# Side-chain swaps in an antibody against a YCII-related domain-containing protein

The target is a YCII-related domain-containing protein: MATFLVGLRRSGPEWDPSRPMEEQSDWSAHASFMDELVDAGFVVLGGPLADEHRVVHVVEAQSEEAVRATYARDPWSESHLLVDTIHPWTIRLDGRRRA

The starting antibody Fv, numbered sequentially along its heavy (H:) and light (L:) chains: VH: EVQLVESGGGLVQPGGSLRLSCAASGFTFSTYWMSWVRQAPGKGLEWVATISNLGSQTYYLDSVKGRFTISRDSSKNTLYLQMNSLRAEDTAVYYCAPEKLGYFAYWGQGTLVTVSS VL: DIQMTQSPSSLSASVGDRVTITCKASQNINAFLAWYQQKPGKAPKTLIYLASNLATGVPSRFSGSGSGTDFTLTISSLQPEDFATYFCLQSSKGLFTFGQGTKVEIK

This is the structural model for those sequences.
């Protein structure tokens, strides 16, 4: 089990930059998929950067191959939200788990 | 209201071919990865093949690679399995199922394929 | 390849019994595990998804637990309609593997 820093971009052929995320085509299917990634313990943290174009996820998975295979299942994976980078990552500081 | 109706099963001799179809309704077909799962009489469940939502990626059980071809037609909301060079061990009920993360949420009733001399 | 070892292969139980079925994965699969119930001549029915989430319409006597490699399905008080075969399913890495099944029979 390893931690990965995953970079994604809202830039697929179906992404409409004039509409908010929740008004994009297939939003409900995508949102359900993302909620399930959190429920599976795969996505630990995730969200867009301030530019609203780039998205970052902290992911726990067995390998980079598992990360790519999982994101490939996103209804948006070829159309709206494309995986850009996957970096193995060591958490040295974790301020949210101090208790 | 989700409906999955498999068809095209039947009796075929070893070495023969069949094409299975699965008509889907009640969900947005074009957003789902689709799979075929089979069950030999009196046996457990076995995943057979998967196709991505846009059709760009396909995956197969090793024993069917080169013999079976999964495909889809989103304009008809239909999943296909072309089965060639059929063997006795391919005898099973074949189910069509859309994938959610981690499971098959809905299943059709299945179509029986019998491979026998 | 991820292999799933389901146990026991069969069990006999009485109405009201607590029943426990286990699945073990050959490698860590996070919580990418589902449980299915199947009655003769019928398609499988989803009981539990993502290890512990109860599917819509499934009675609360069913529960799932575990993560990583070891997973458990529990029926807290067995009912007459629960005599069936149960399967686990793993879905890590984009491929699916079913457990061998557990037949639950009336004692």

All structures and binding effects here are computed, and only experiments could confirm them.

## 1. H:N53R

Q: What does H:N53R, in CDR-H2, do to the starting design, our first template?

A: It is predicted to improve binding greatly. The asparagine hydrogen-bonds to the backbone of target P75, whereas the arginine bonds to the backbone of D74 and lies against P75. Its long reach and hydrogen-bond donors probably suit this target loop. L:F32 also gains contact with target L37. This mutant becomes the template.

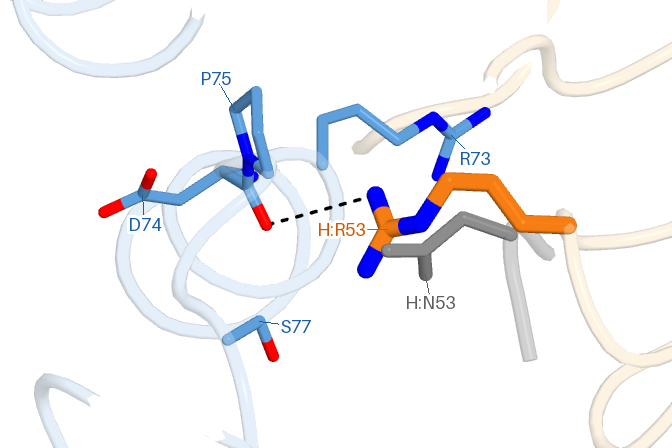
H:N53R near target R73, D74 and P75, with the old side chain gray, the new one orange and target residues blue. Each close-up shows one of several predicted models, with close polar atoms joined by dashes; only those that persist from model to model count as bonds in the text.

## 2. H:Q57I+L:A31K

Q: How does H:Q57I+L:A31K, in CDR-H2 and CDR-L1, fare?

A: The pair is computed to be favorable and is carried forward. H:Q57 grazes target A72 and E78, and isoleucine grazes only A72. L:K31 rests against target A40 and shares a backbone-to-backbone hydrogen bond with it, just as alanine does. Lysine may suit the nearby acidic D39, but no salt bridge appears, and neither swap can be credited alone.

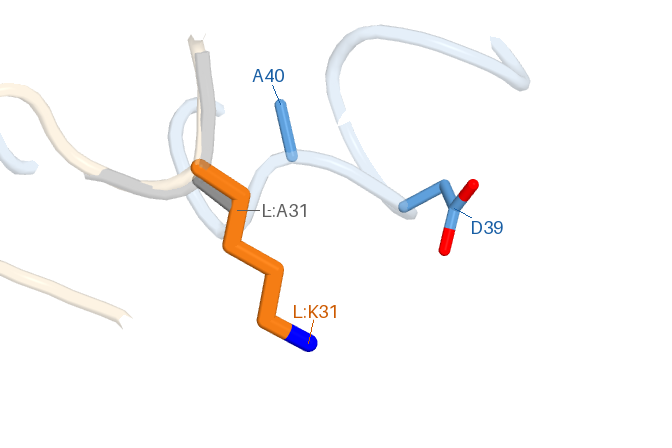
L:A31K beside target D39 and A40.

## 3. L:N30Y+L:F32I+L:N53D

Q: What follows from L:N30Y+L:F32I+L:N53D, in CDR-L1 and CDR-L2?

A: The calculation strongly disfavors it and cannot place the antibody reliably. In the template, L:N30 hydrogen-bonds to the backbone of target G41 and E60, L:F32 covers L37, A40 and F42, and L:N53 bonds to D39. Tyrosine might crowd the loop, isoleucine might cover less of the hydrophobic patch, and aspartate might repel D39. These remain guesses, and the template stays.

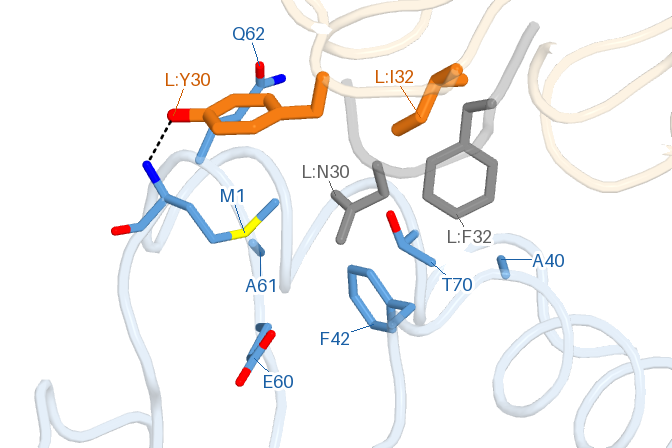
L:N30Y and L:F32I near target M1, A40, F42 and E60.

## 4. H:S56A

Q: Does H:S56A, in CDR-H2, make a difference?

A: Predicted binding is about the same. The template's serine only brushes target E78, and alanine makes no lasting contact. The hydroxyl seems to contribute little, and the swap is not kept.

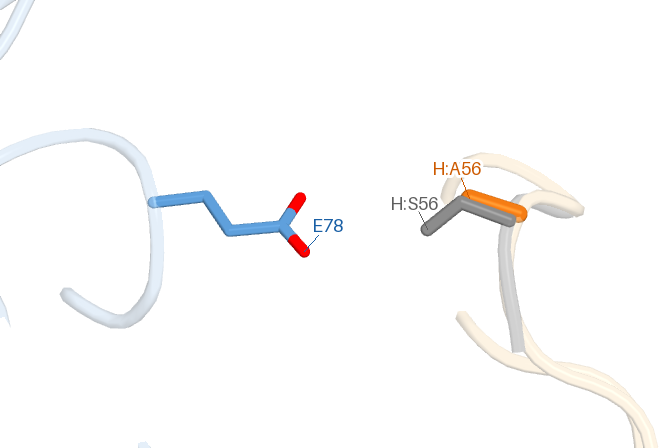
H:S56A near target E78.

## 5. H:W33E+L:N53R

Q: What about H:W33E+L:N53R, in CDR-H1 and CDR-L2?

A: This mutant is predicted to impair binding severely and is dropped. The tryptophan lies across target A72 and R73, while glutamate touches only R73. L:R53 trades a hydrogen bond to target D39 for salt bridges with E36 and D39. CDR-H2 gains hydrogen bonds to target E78, and H:L101 loses L37. The new polar contacts may not repay the loss of a broad aromatic surface, though either swap could be responsible.

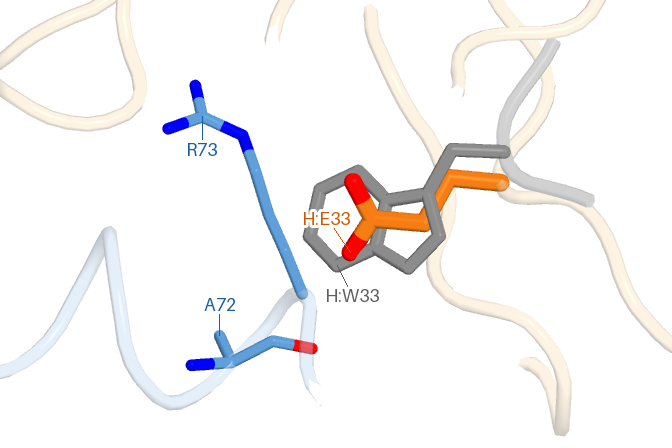
H:W33E beside target A72 and R73.

## 6. L:K31G

Q: What happens when L:K31G removes a CDR-L1 side chain?

A: It is computed to be highly unfavorable, so lysine stays. Glycine loses both the contact with target A40 and the backbone hydrogen bond. L:N53 also lets go of target D39, and L:K93 of A66, while CDR-H2 gains bonds to E78 and S79. Glycine has the backbone atoms that the A40 bond needs, so the side chain probably helps hold the loop in position.

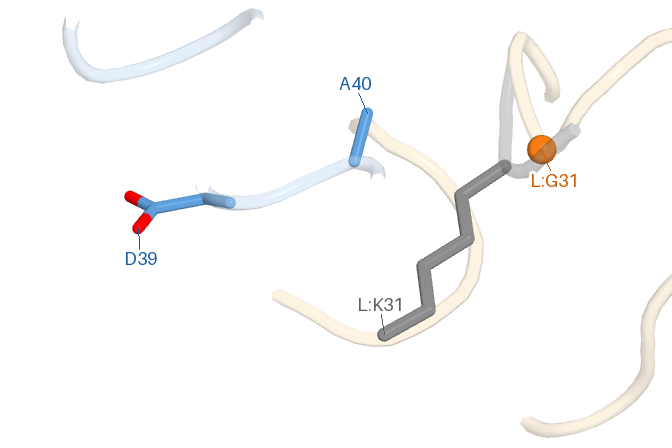
L:K31G beside target D39 and A40.

## 7. H:T31S

Q: How does the calculation treat H:T31S, in CDR-H1?

A: It comes out essentially neutral. Neither residue keeps a steady hold on the target, which likely explains why the methyl group is dispensable. Elsewhere, L:Q27 settles against target Q62 without evident benefit. The template is unchanged.

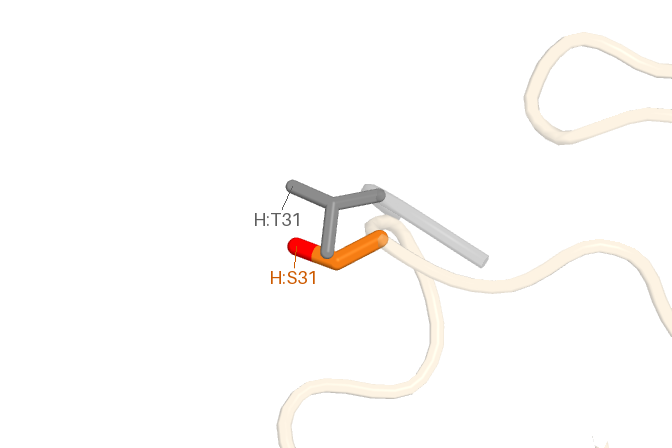
H:T31S, with no target residue close enough to be drawn.

## 8. H:L54G+L:K93D+L:L95I

Q: Where does H:L54G+L:K93D+L:L95I, in CDR-H2 and CDR-L3, lead?

A: It is favored by the calculation and becomes the template. H:G54 gives up leucine's faint touch on target E78. L:K93 rests against target A66, whereas aspartate only skims Q62 and A66. L:95 has no steady contact with either side chain. The swapped residues thus do little to explain the gain. A new backbone hydrogen bond from L:N28 to target Q62 hints at a subtle repositioning.

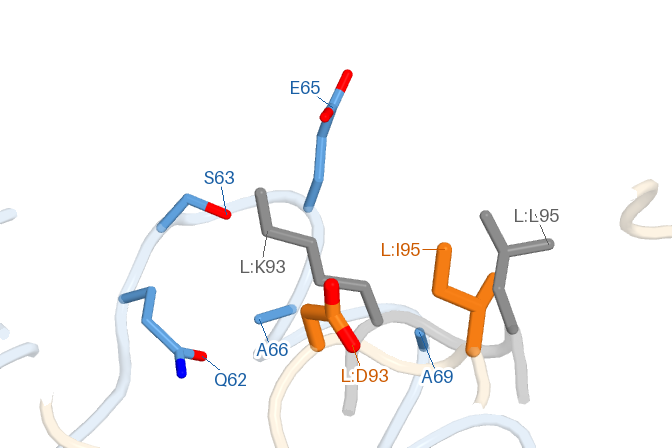
L:K93D and L:L95I near target Q62, A66 and A69.

## 9. L:G94D

Q: What is the effect of L:G94D, in CDR-L3?

A: The swap is predicted to impair binding and is set aside. Glycine's backbone hydrogen-bonds to target R73, but aspartate loses that bond and merely grazes A69. L:L50 loses target D39, while H:L101 gains F33. An acid near an arginine sounds attractive, yet no salt bridge forms. Glycine's small size or flexibility probably lets the backbone approach.

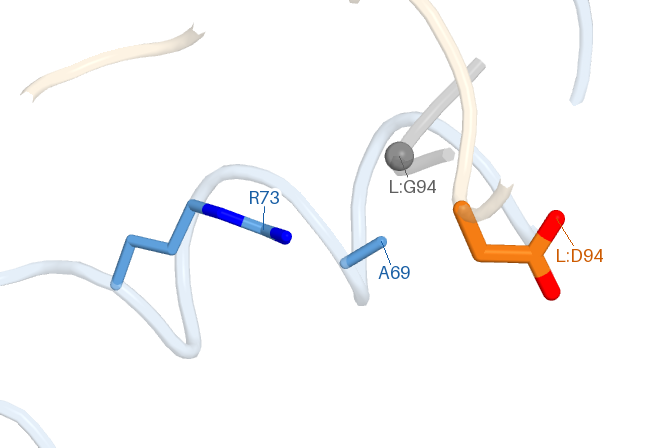
L:G94D near target A69 and R73.

## 10. H:E99D+L:N30R+L:Y49F

Q: How does H:E99D+L:N30R+L:Y49F, spanning CDR-H3, CDR-L1 and the framework, compare?

A: It is strongly disfavored by the calculation and discarded. H:D99 keeps glutamate's salt bridge to target R73, although L:G94 loses its bond to that arginine. L:R30 spreads over target M1, G41 and E60 but lacks asparagine's hydrogen bond to the G41 backbone. L:F49 loses tyrosine's light touch on target E36. The missing hydrogen bonds are plausible causes, but no single swap can be blamed.

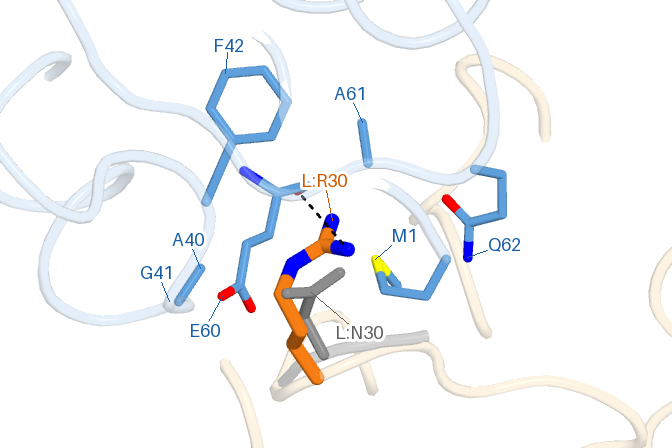
L:N30R near target M1, G41 and E60.

## 11. L:Q27Y

Q: What does an aromatic ring bring to CDR-L1 in L:Q27Y?

A: Computed binding hardly moves, and glutamine is retained. It only brushes target Q62, and tyrosine finds no steady partner. L:N28 also loses its backbone bond to Q62, suggesting that this bond is not essential.

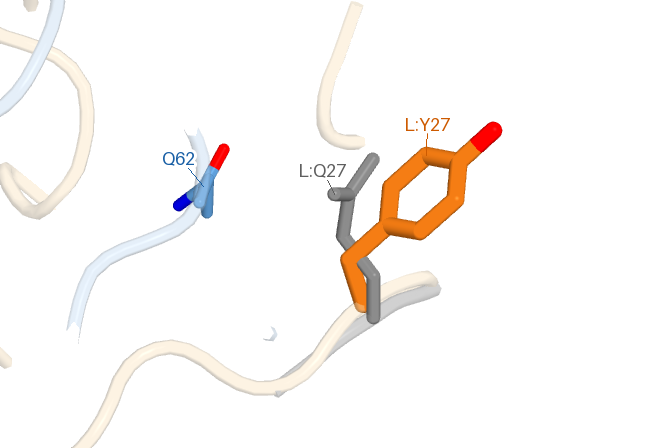
L:Q27Y near target Q62.

## 12. L:N28S

Q: And L:N28S, one position along?

A: The prediction is again level with the template, which stays. Serine preserves asparagine's contact with target M1 but not the backbone bond to Q62. Either small polar residue seems adequate here.

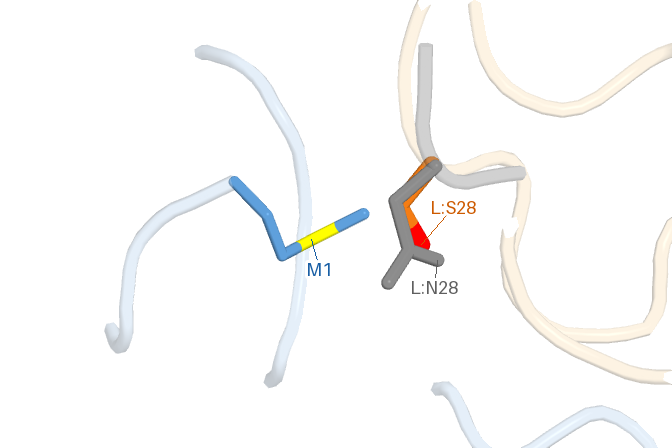
L:N28S beside target M1.

## 13. H:K100Q+L:K31I+L:D93K

Q: What comes of H:K100Q+L:K31I+L:D93K, in CDR-H3, CDR-L1 and CDR-L3?

A: The combination is computed to be very unfavorable, yields no trustworthy binding arrangement, and is not kept. In the template, H:K100 has no steady contact, L:D93 skims target Q62 and A66, and L:K31 holds A40. Earlier templates tolerate L:K93, so suspicion falls more on L:31, although this mutant cannot settle the matter.

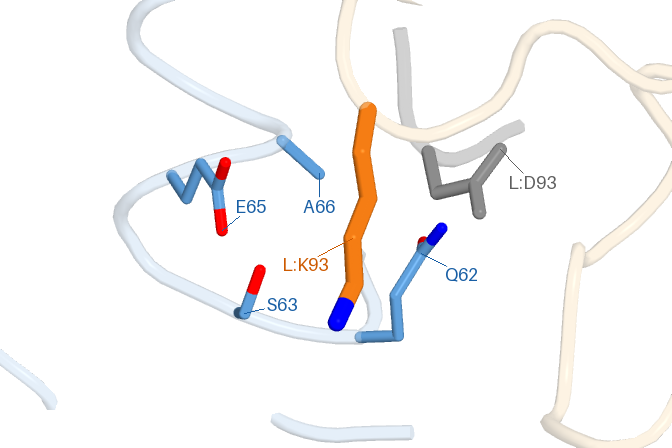
L:D93K near target Q62, E65 and A66.

## 14. L:K31I

Q: What does L:K31I do by itself?

A: It is predicted to impair binding sharply, so it could account for much of the previous loss. Isoleucine still touches target A40, but the backbone hydrogen bond disappears. L:N30 loses its bond to target G41, and L:L50 loses E36 and D39. New contacts of H:E99 with target R73 and L:I2 with Q62 do not compensate. Branching next to the backbone may disturb the loop's fit. Lysine remains.

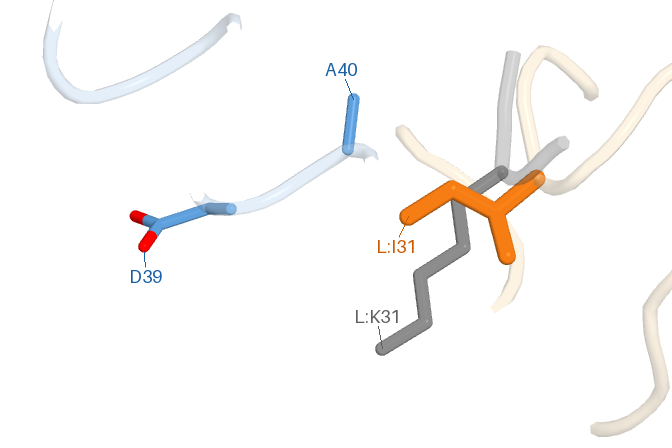
L:K31I beside target D39 and A40.

## 15. L:I29L+L:K31L

Q: How does CDR-L1 respond to L:I29L+L:K31L?

A: The calculation heavily disfavors the pair, and it is dropped. L:L29 grazes target M1 and Q62 as isoleucine does. L:L31 keeps both the A40 contact and the backbone bond, yet L:L50 and L:N53 lose target D39. The A40 bond alone is evidently not enough. A bulky hydrophobe may sit poorly beside this acidic surface, though L:I29L could also contribute.

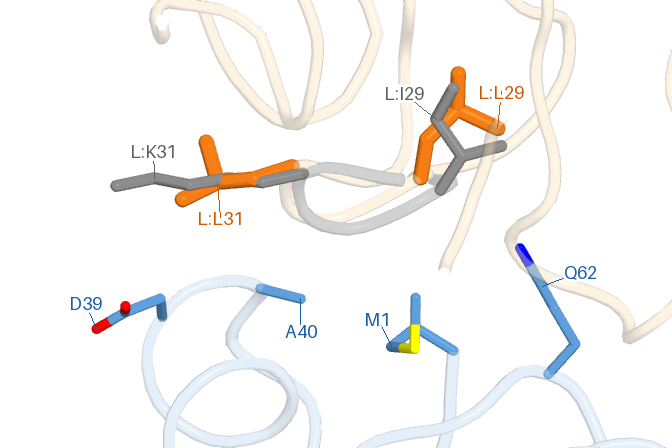
L:K31L and L:I29L near target M1, D39, A40 and Q62.

## What the predictions favor

The best design is mutant 8, carrying H:N53R+H:L54G+H:Q57I+L:A31K+L:K93D+L:L95I. It is predicted to bind far better than the start, with a confidently modelled interface.

Its sequence is: VH: EVQLVESGGGLVQPGGSLRLSCAASGFTFSTYWMSWVRQAPGKGLEWVATISRGGSITYYLDSVKGRFTISRDSSKNTLYLQMNSLRAEDTAVYYCAPEKLGYFAYWGQGTLVTVSS VL: DIQMTQSPSSLSASVGDRVTITCKASQNINKFLAWYQQKPGKAPKTLIYLASNLATGVPSRFSGSGSGTDFTLTISSLQPEDFATYFCLQSSDGIFTFGQGTKVEIK

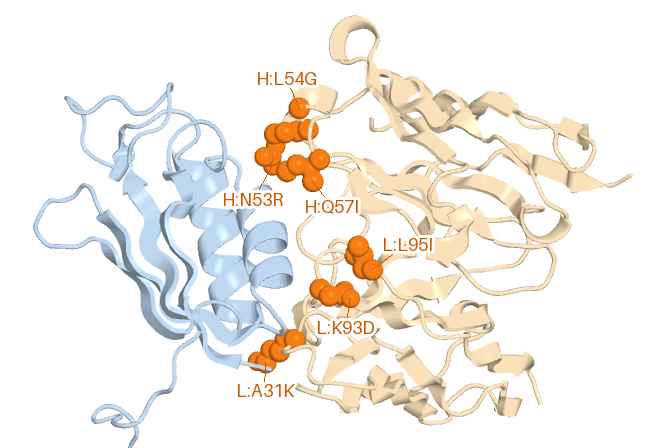
The final complex, with the target pale blue, the binder pale orange and side chains that differ from the start as orange spheres.

Around target A72 to P75, the predictions most clearly favor arginine at H:53, bonding to the backbone of R73 and D74. Target R73 is also met by an aromatic ring at H:W33, an acid at H:E99 and the backbone of L:G94, where glycine is preferred to aspartate.

Along target E36 to F42, they favor lysine at L:31, with its backbone paired to A40. The best design also places hydrophobic H:L101, L:L50 and L:F32 against this stretch, with compact hydrogen-bonding asparagines at L:30 for G41 and L:53 for D39. The preferences at L:30, L:32, L:53 and H:33 are less certain because these positions change only in combinations.

The peripheral positions H:31, H:56, L:27 and L:28 tolerate the swaps tried. The predictions argue against glycine or isoleucine at L:31, possibly leucine too, and against giving up aromatic coverage or the backbone bonds to A40, G41 and R73 for the sake of an extra charge.